# Substitutions in a helical minibinder against a Bacillota DUF5640 protein

The starting design is a 74-residue minibinder that rests its first and third helices against the strands and adjoining loops of a DUF5640 domain-containing protein from Bacillota.

Target sequence: MTLATLLLALVGCGAGNIYGAWQAQAMDGLVFEFEKDGGFSVRQPDDPGNVLRGSYTLVGEAGIEILLEGGEERFSGTYAIASGELVLILSGERQYFSRYRG

Starting design: LEELLRIFDYRARILEEAGFESPELEEFKRIVEEIKRLAAEGSEEAAREVERLANEAMGMMFRLILEHGRRASQ

Modelled complex:
Amino acid sequence: MTLATLLLALVGCGAGNIYGAWQAQAMDGLVFEFEKDGGFSVRQPDDPGNVLRGSYTLVGEAGIEILLEGGEERFSGTYAIASGELVLILSGERQYFSRYRG
Amino acid sequence: LEELLRIFDYRARILEEAGFESPELEEFKRIVEEIKRLAAEGSEEAAREVERLANEAMGMMFRLILEHGRRASQ
């Protein structure tokens, strides 16, 4: 019995992962971006060439740590994704994001 | 909260040490001190204001870092 179940390799990506760009509902609409390689960035939509960079690490089931480039600012917290919304609790402060498409 | 306030104080200090000057940086520092004052009061009303100000300050911090980077690249 050979089954046509060969689509699994292309279906693993979804709205339930943190990768990609997210726009904050607060903070003047700052865009956070999480790269698959651990890169993190922040930018304003109206000045996209000016980028604050850093890195992030996923810890356990829902933990996240974000480190800003060149500094000692470590934000520790949790994240959750549902229905195209990202909720980050960073150092105790809850922030809401939606997918950013430019 | 205490971790976040340490982060805010740290960033304000390094921006000043780098010679960055801005009315927004002075406002950020004022807000951080207000958060500390309200947190020491401990009332329910003060706690709600702390949350509001902390969210505002976080946005201000990121904008200040971006502005400093923009000026340094010119």

On binder helix 1, Leu4, Ile7 and Tyr10 lie along the target's Gly71 to Phe75, Ser91 and Glu93, and Arg11 forms a salt bridge with target Glu73. On helix 3, Met58, Met61, Phe62, Ile65 and Leu66 cover a largely hydrophobic target surface that includes Met27, Leu52 and Phe75, while Arg63 pairs with target Asp28. All structures and changes in binding described here are a computational model's predictions, and none is measured. Each mutant is made from, and compared with, the best design so far, called the current lead.

Mutant 1. With A40E, M58F and G69K, the binder is more likely to bind than the starting design, by the model. On helix 3, Phe58 keeps methionine's contacts with target Met27, Glu93 and Gln95 and also reaches Phe75 and Leu90. Lys69 lies against target Val51 and Leu52 and forms a salt bridge with Glu69, where glycine only grazed Asn50. Glu40, on helix 2, has no lasting target contact. The added burial and the charge pair could both contribute, and all three substitutions are carried forward.

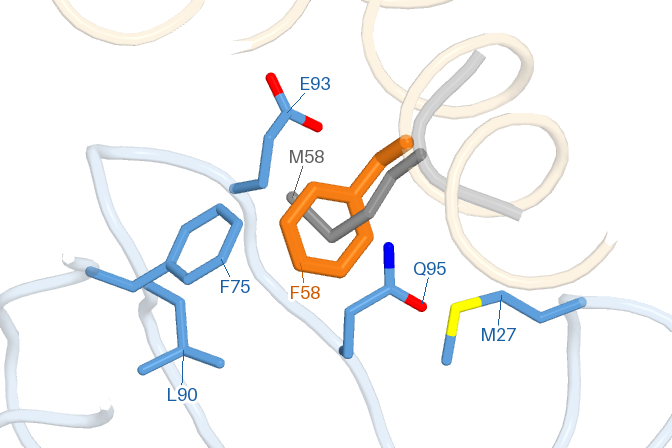
M58F among target Met27, Phe75, Leu90, Glu93 and Gln95, with the old side chain in gray, the new one in orange and target residues in blue. Here and below, any dashes link polar atoms that lie close in one sampled model; a bond that most other predictions lack is treated as absent in the text.

Mutant 2. The pair I14K and N55S is predicted to be helpful. In the current lead, Asn55 on helix 3 only brushes the target, whereas the shorter serine hydrogen bonds to target Glu93 and Gln95. Position 14 stays off the interface. The hydrogen bonds are a plausible cause, though neither substitution is tested alone. Both are kept.

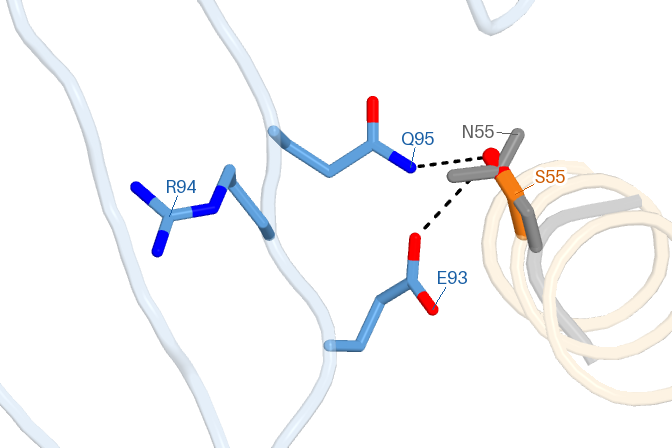
N55S beside target Glu93, Arg94 and Gln95.

Mutant 3. I7W, R11Y and R70H together are predicted to be harmful. Trp7 adds a contact with target Arg74, but Tyr11 trades the salt bridge to Glu73 for contact with Phe75, and binder Tyr10 loses its hydrogen bond to the Glu72 backbone. Position 70 remains marginal. The larger rings apparently do not repay the lost polar interactions, and the lead is unchanged.

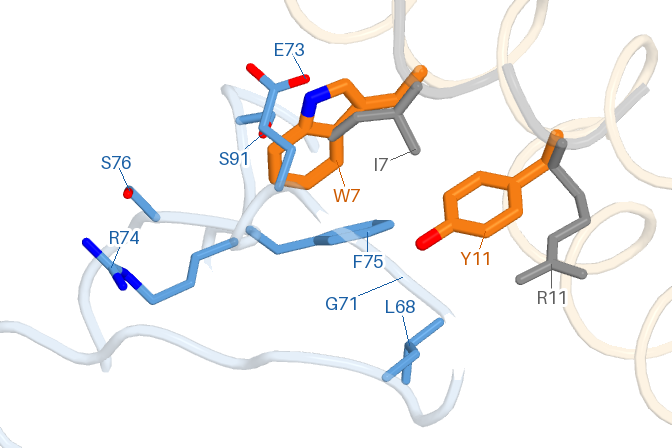
I7W and R11Y near target Glu73, Arg74 and Phe75.

Mutant 4. Introducing L25F and M61F makes binding more likely, by the model. Met61 met only target Phe75, while Phe61 also reaches Leu68 and Glu73, suggesting that a flat ring fills this space better. Phe25, on helix 2, makes no steady target contact. Binder Glu3 and Leu4 gain contacts with target Ser91 and Phe75 respectively, although Tyr10 loses its backbone hydrogen bond. This mutant becomes the current lead.

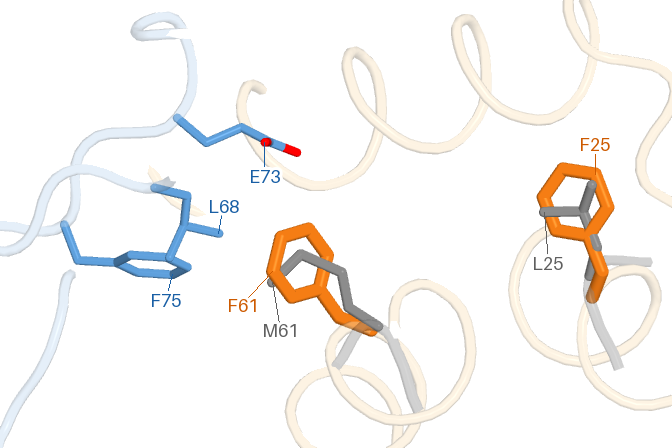
M61F and L25F, with target Leu68, Glu73 and Phe75.

Mutant 5. R11N with K69W is predicted to be very harmful. Asn11 still touches target Glu73 but carries no charge, and Trp69 hardly meets the surface that lysine covered, losing the pairing with target Glu69. Two salt bridges disappear at once, and their shares of the effect cannot be separated. Neither substitution is kept.

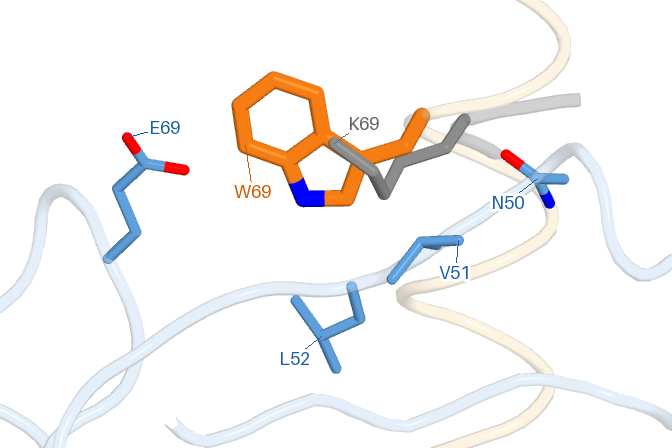
K69W near target Asn50, Val51, Leu52 and Glu69.

Mutant 6. The binder carrying R11S and G59S is much less likely to bind, by the model, and is dropped. Ser11 offers target Glu73 a hydrogen bond in place of the salt bridge. Ser59 presses against target Met27, which glycine scarcely reached, while binder Phe62 loses contact with Leu68. The missing charge, crowding under helix 3, or both may be responsible.

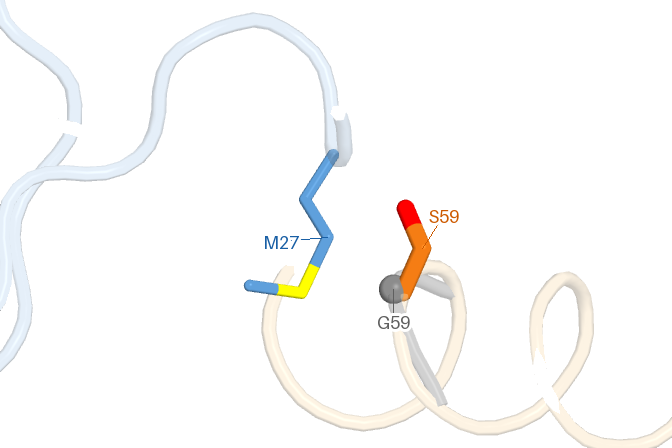
G59S next to target Met27.

Mutant 7. L4A and G59A are predicted to be harmful in combination. Alanine at position 4 gives up leucine's contact with target Phe75 and nearly all contact with Ser91. Ala59 meets target Met27, as serine did, while binder Ser55 loses its hydrogen bond to Gln95. Even a methyl group at 59 may shift helix 3, though the shortened residue 4 could also explain the result. The lead stays.

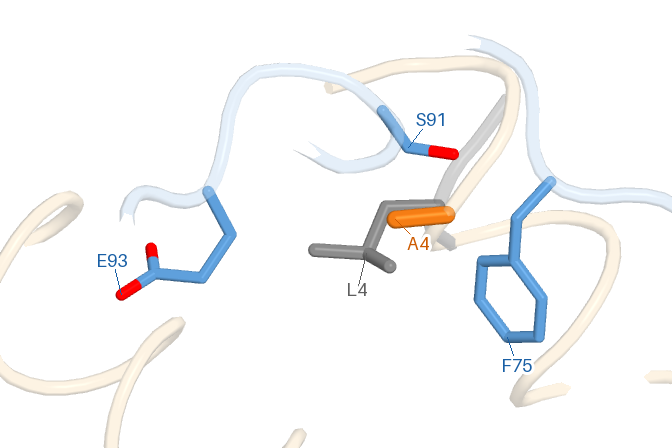
L4A near target Phe75, Ser91 and Glu93.

Mutant 8. Combining F61W and K69E leaves the design far less likely to bind, by the model. Trp61 meets the same target residues as phenylalanine, but binder Leu4 and Ile7 lose contacts, as though the larger ring displaces helix 1. The new glutamate loses the salt bridge and may be repelled by the target's own Glu69. Both are discarded.

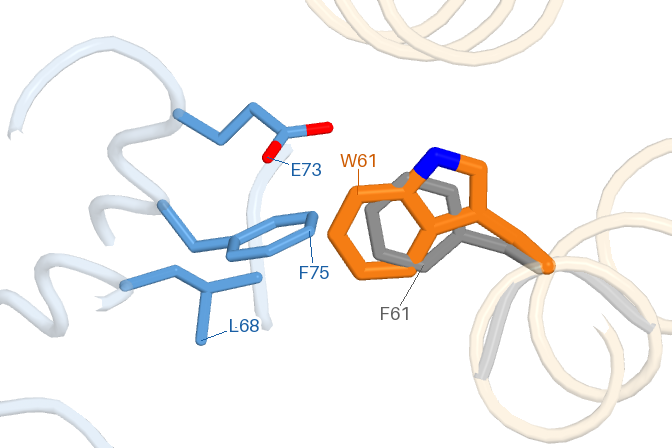
F61W against target Leu68, Glu73 and Phe75.

Mutant 9. The two tyrosine substitutions F58Y and R63Y are predicted to be harmful and are not retained. Tyr58 keeps all of phenylalanine's partners. Tyr63 loses arginine's salt bridge with target Asp28 and its contact with Leu30, and merely skims Gln44. That is the more visible loss, although a hydroxyl in the partly hydrophobic site at 58 may also carry a cost.

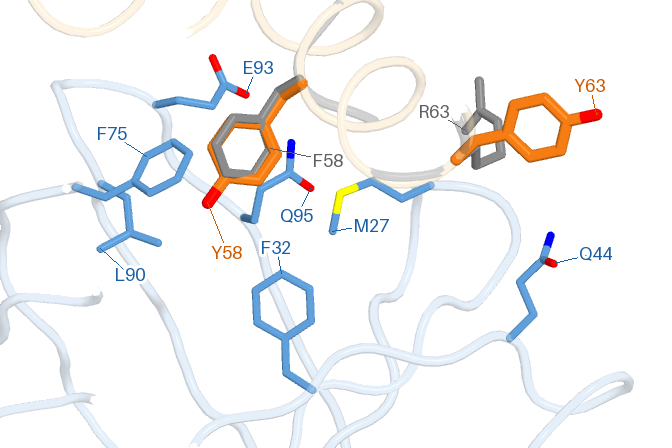
F58Y and R63Y, with target Met27, Gln44, Phe75, Leu90 and Gln95.

Mutant 10. R6E, A47L and E56I are predicted to be harmless, with no clear gain. None of these positions, on helices 1 and 3, holds a steady target contact before or after. Binder Leu4 loses contact with target Phae75's ring, so that contact alone seems dispensable. The current lead is retained.

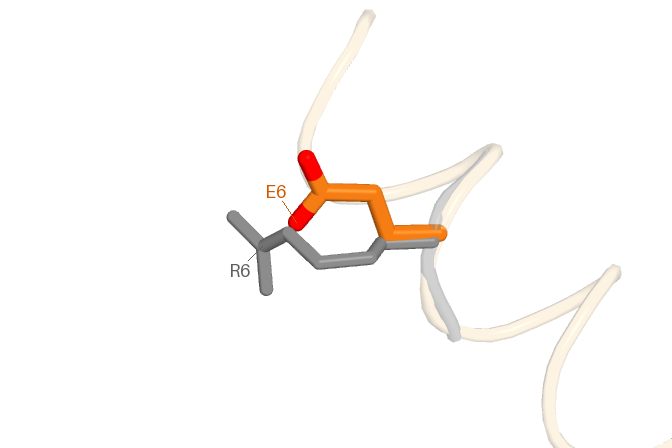
R6E, with no target residue close enough to be drawn.

Mutant 11. With A54L and K69L, the binder is about as likely to bind as the current lead, by the model. Residue 54 only grazes target Glu93 in either form. Leu69 keeps the contact with target Leu52 but loses Val51 and the salt bridge. That bridge therefore seems not to be essential, at least alongside Leu54. Neither substitution is adopted.

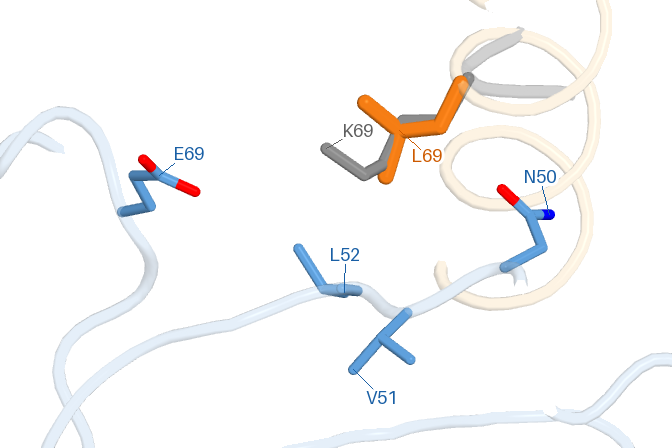
K69L near target Val51, Leu52 and Glu69.

Mutant 12. E3Q, G59Y and L66Q are predicted to be strongly harmful. Gln3 loses glutamate's hydrogen bonds to target Ser91 and the Ser76 backbone. Gln66 hydrogen bonds to the target backbone at Val42 and Asn50 but surrenders leucine's packing against Arg43, Asn50, Val51 and Leu52. Tyr59 gains contacts with target Ala24, Met27, Leu30 and Gln95, which apparently fail to compensate. The lead is unchanged.

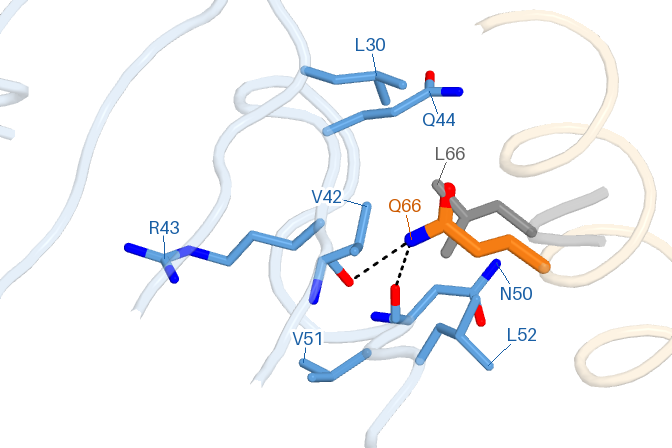
L66Q among target Val42, Arg43, Asn50, Val51 and Leu52.

Mutant 13. Pairing I7W with Y10N makes binding less likely, by the model. Trp7 spreads across target Glu72 to Phe75 and hydrogen bonds to the Arg74 backbone, but Asn10 largely vacates tyrosine's place against Glu72 and Glu73. Binder Phe62 also loses target Phe75. Either the missing tyrosine or the tryptophan's bulk could be the cause, and both substitutions are dropped.

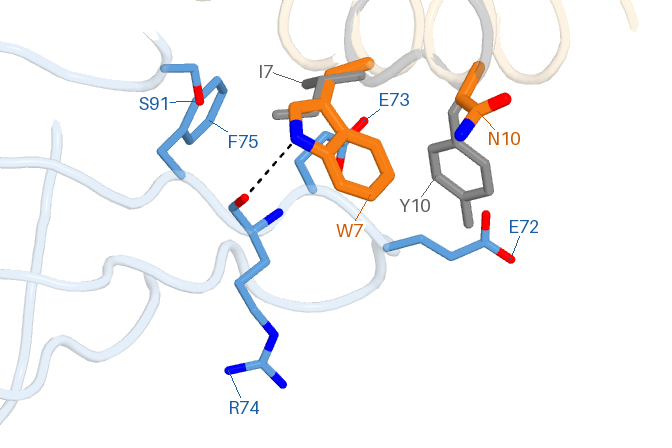
I7W and Y10N along target Glu72, Glu73, Arg74 and Phe75.

Mutant 14. E3A plus I65L is predicted to be harmful and is set aside. Ala3 cannot make glutamate's hydrogen bonds to target Ser76 and Ser91. Leu65 still meets target Leu52, but binder Phe62 and Lys69 no longer do, so the change in branching may disturb neighboring side chains.

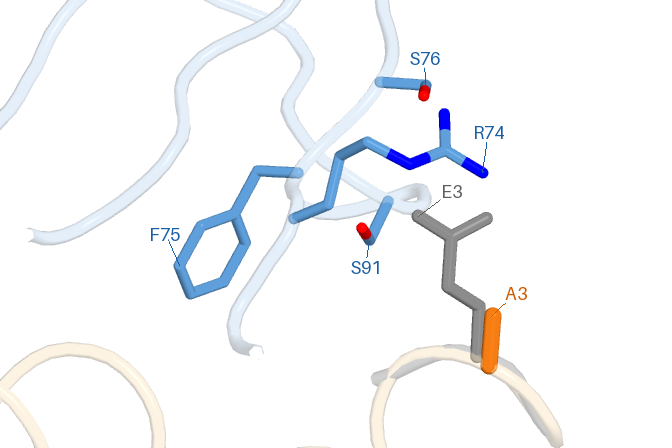
E3A near target Arg74, Ser76 and Ser91.

Mutant 15. The model rates the binder with E3I, I7T and F61I as much less likely to bind. Ile3 and Ile61 both lack steady target contacts, while Thr7 keeps isoleucine's partners, target Glu73 and Phe75. Losing the hydrogen bonds at 3 and the ring at 61 probably loosens both helices. The lead stands.

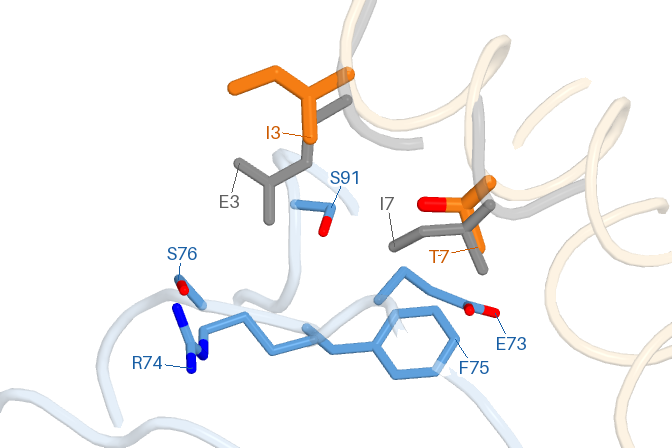
I7T and E3I, with target Glu73, Phe75, Ser76 and Ser91.

Mutant 16. F62G, I65V and K69Y are predicted to be severely harmful. Phe62 fills a pocket formed by target Leu30, Phe32, Val42, Leu52, Leu68 and Phe75, which glycine leaves empty. Val65 and Tyr69 both reach target Leu52, but the salt bridge at 69 is gone, and a new one between binder Arg70 and target Asp47 does not rescue the mutant. The empty pocket is the likeliest cause, and none of the three is kept.

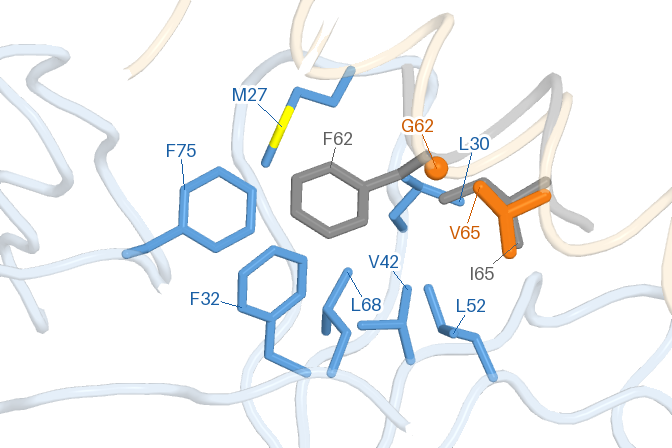
F62G and I65V over target Leu30, Phe32, Val42, Leu52, Leu68 and Phe75.

Mutant 17. With L4T and F62V, binding is less likely, by the model. Val62 reaches only target Leu30 and Val42, apparently too small for the rest of the pocket. Thr4 exchanges leucine's packing for a hydrogen bond to target Ser91, which binder Glu3 loses. The current lead is kept.

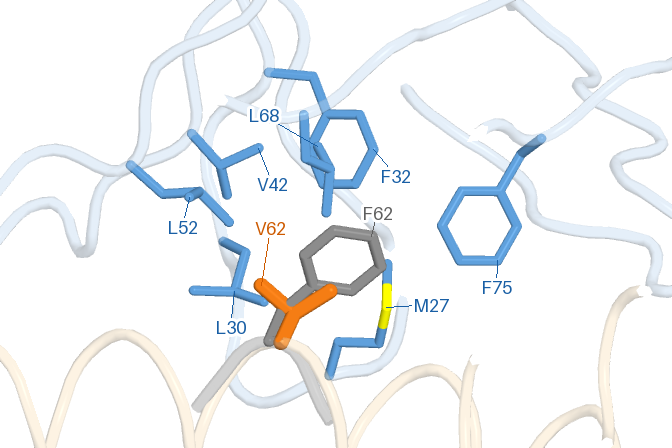
F62V over target Leu30, Phe32, Val42, Leu52 and Phe75.

The best design overall is mutant 4, which carries I14K, L25F, A40E, N55S, M58F, M61F and G69K. By the model, it is far more likely to bind than the starting design, and its interface is predicted with confidence.

Final design: LEELLRIFDYRARKLEEAGFESPEFEEFKRIVEEIKRLAEEGSEEAAREVERLASEAFGMFFRLILEHKRRASQ

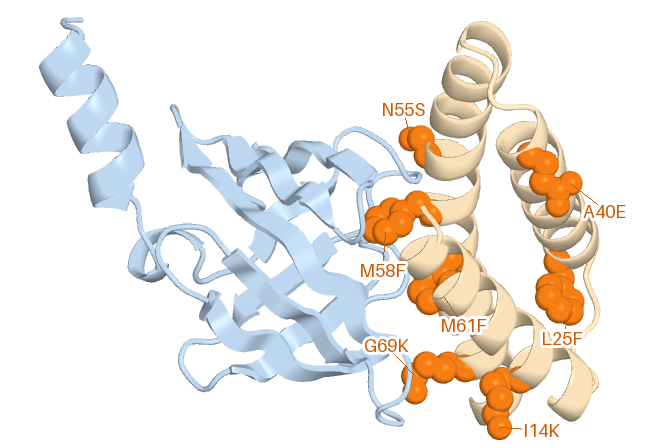
The final complex, with the target in pale blue, the binder in pale orange and side chains that differ from the start as orange spheres.

Every mutant combines substitutions, so preferences at single positions are inferences. The predictions favor a helix 3 with phenylalanines at 58, 61 and 62 gathered around target Phae75, flanked by Ile65 and Leu66 against target Leu52. They favor a small hydrogen-bonding serine at 55, and arginines at 11 and 63 facing target Glu73 and Asp28. Lysine suits position 69, although leucine appears tolerated. On helix 1, Glu3 supplies hydrogen bonds, and Leu4, Ile7 and Tyr10 supply packing.

The predictions weigh against shrinking 62, replacing the phenylalanine at 61 with tryptophan or isoleucine, or making 66 polar. Mutants with any side chain tried at Gly59, tryptophan at 7, or an acidic or aromatic residue at 69 also fare worse, even when they add contacts. What this target appears to reward is closely fitted hydrophobic packing, bordered by hydrogen bonds and by positive charges opposite its acidic residues.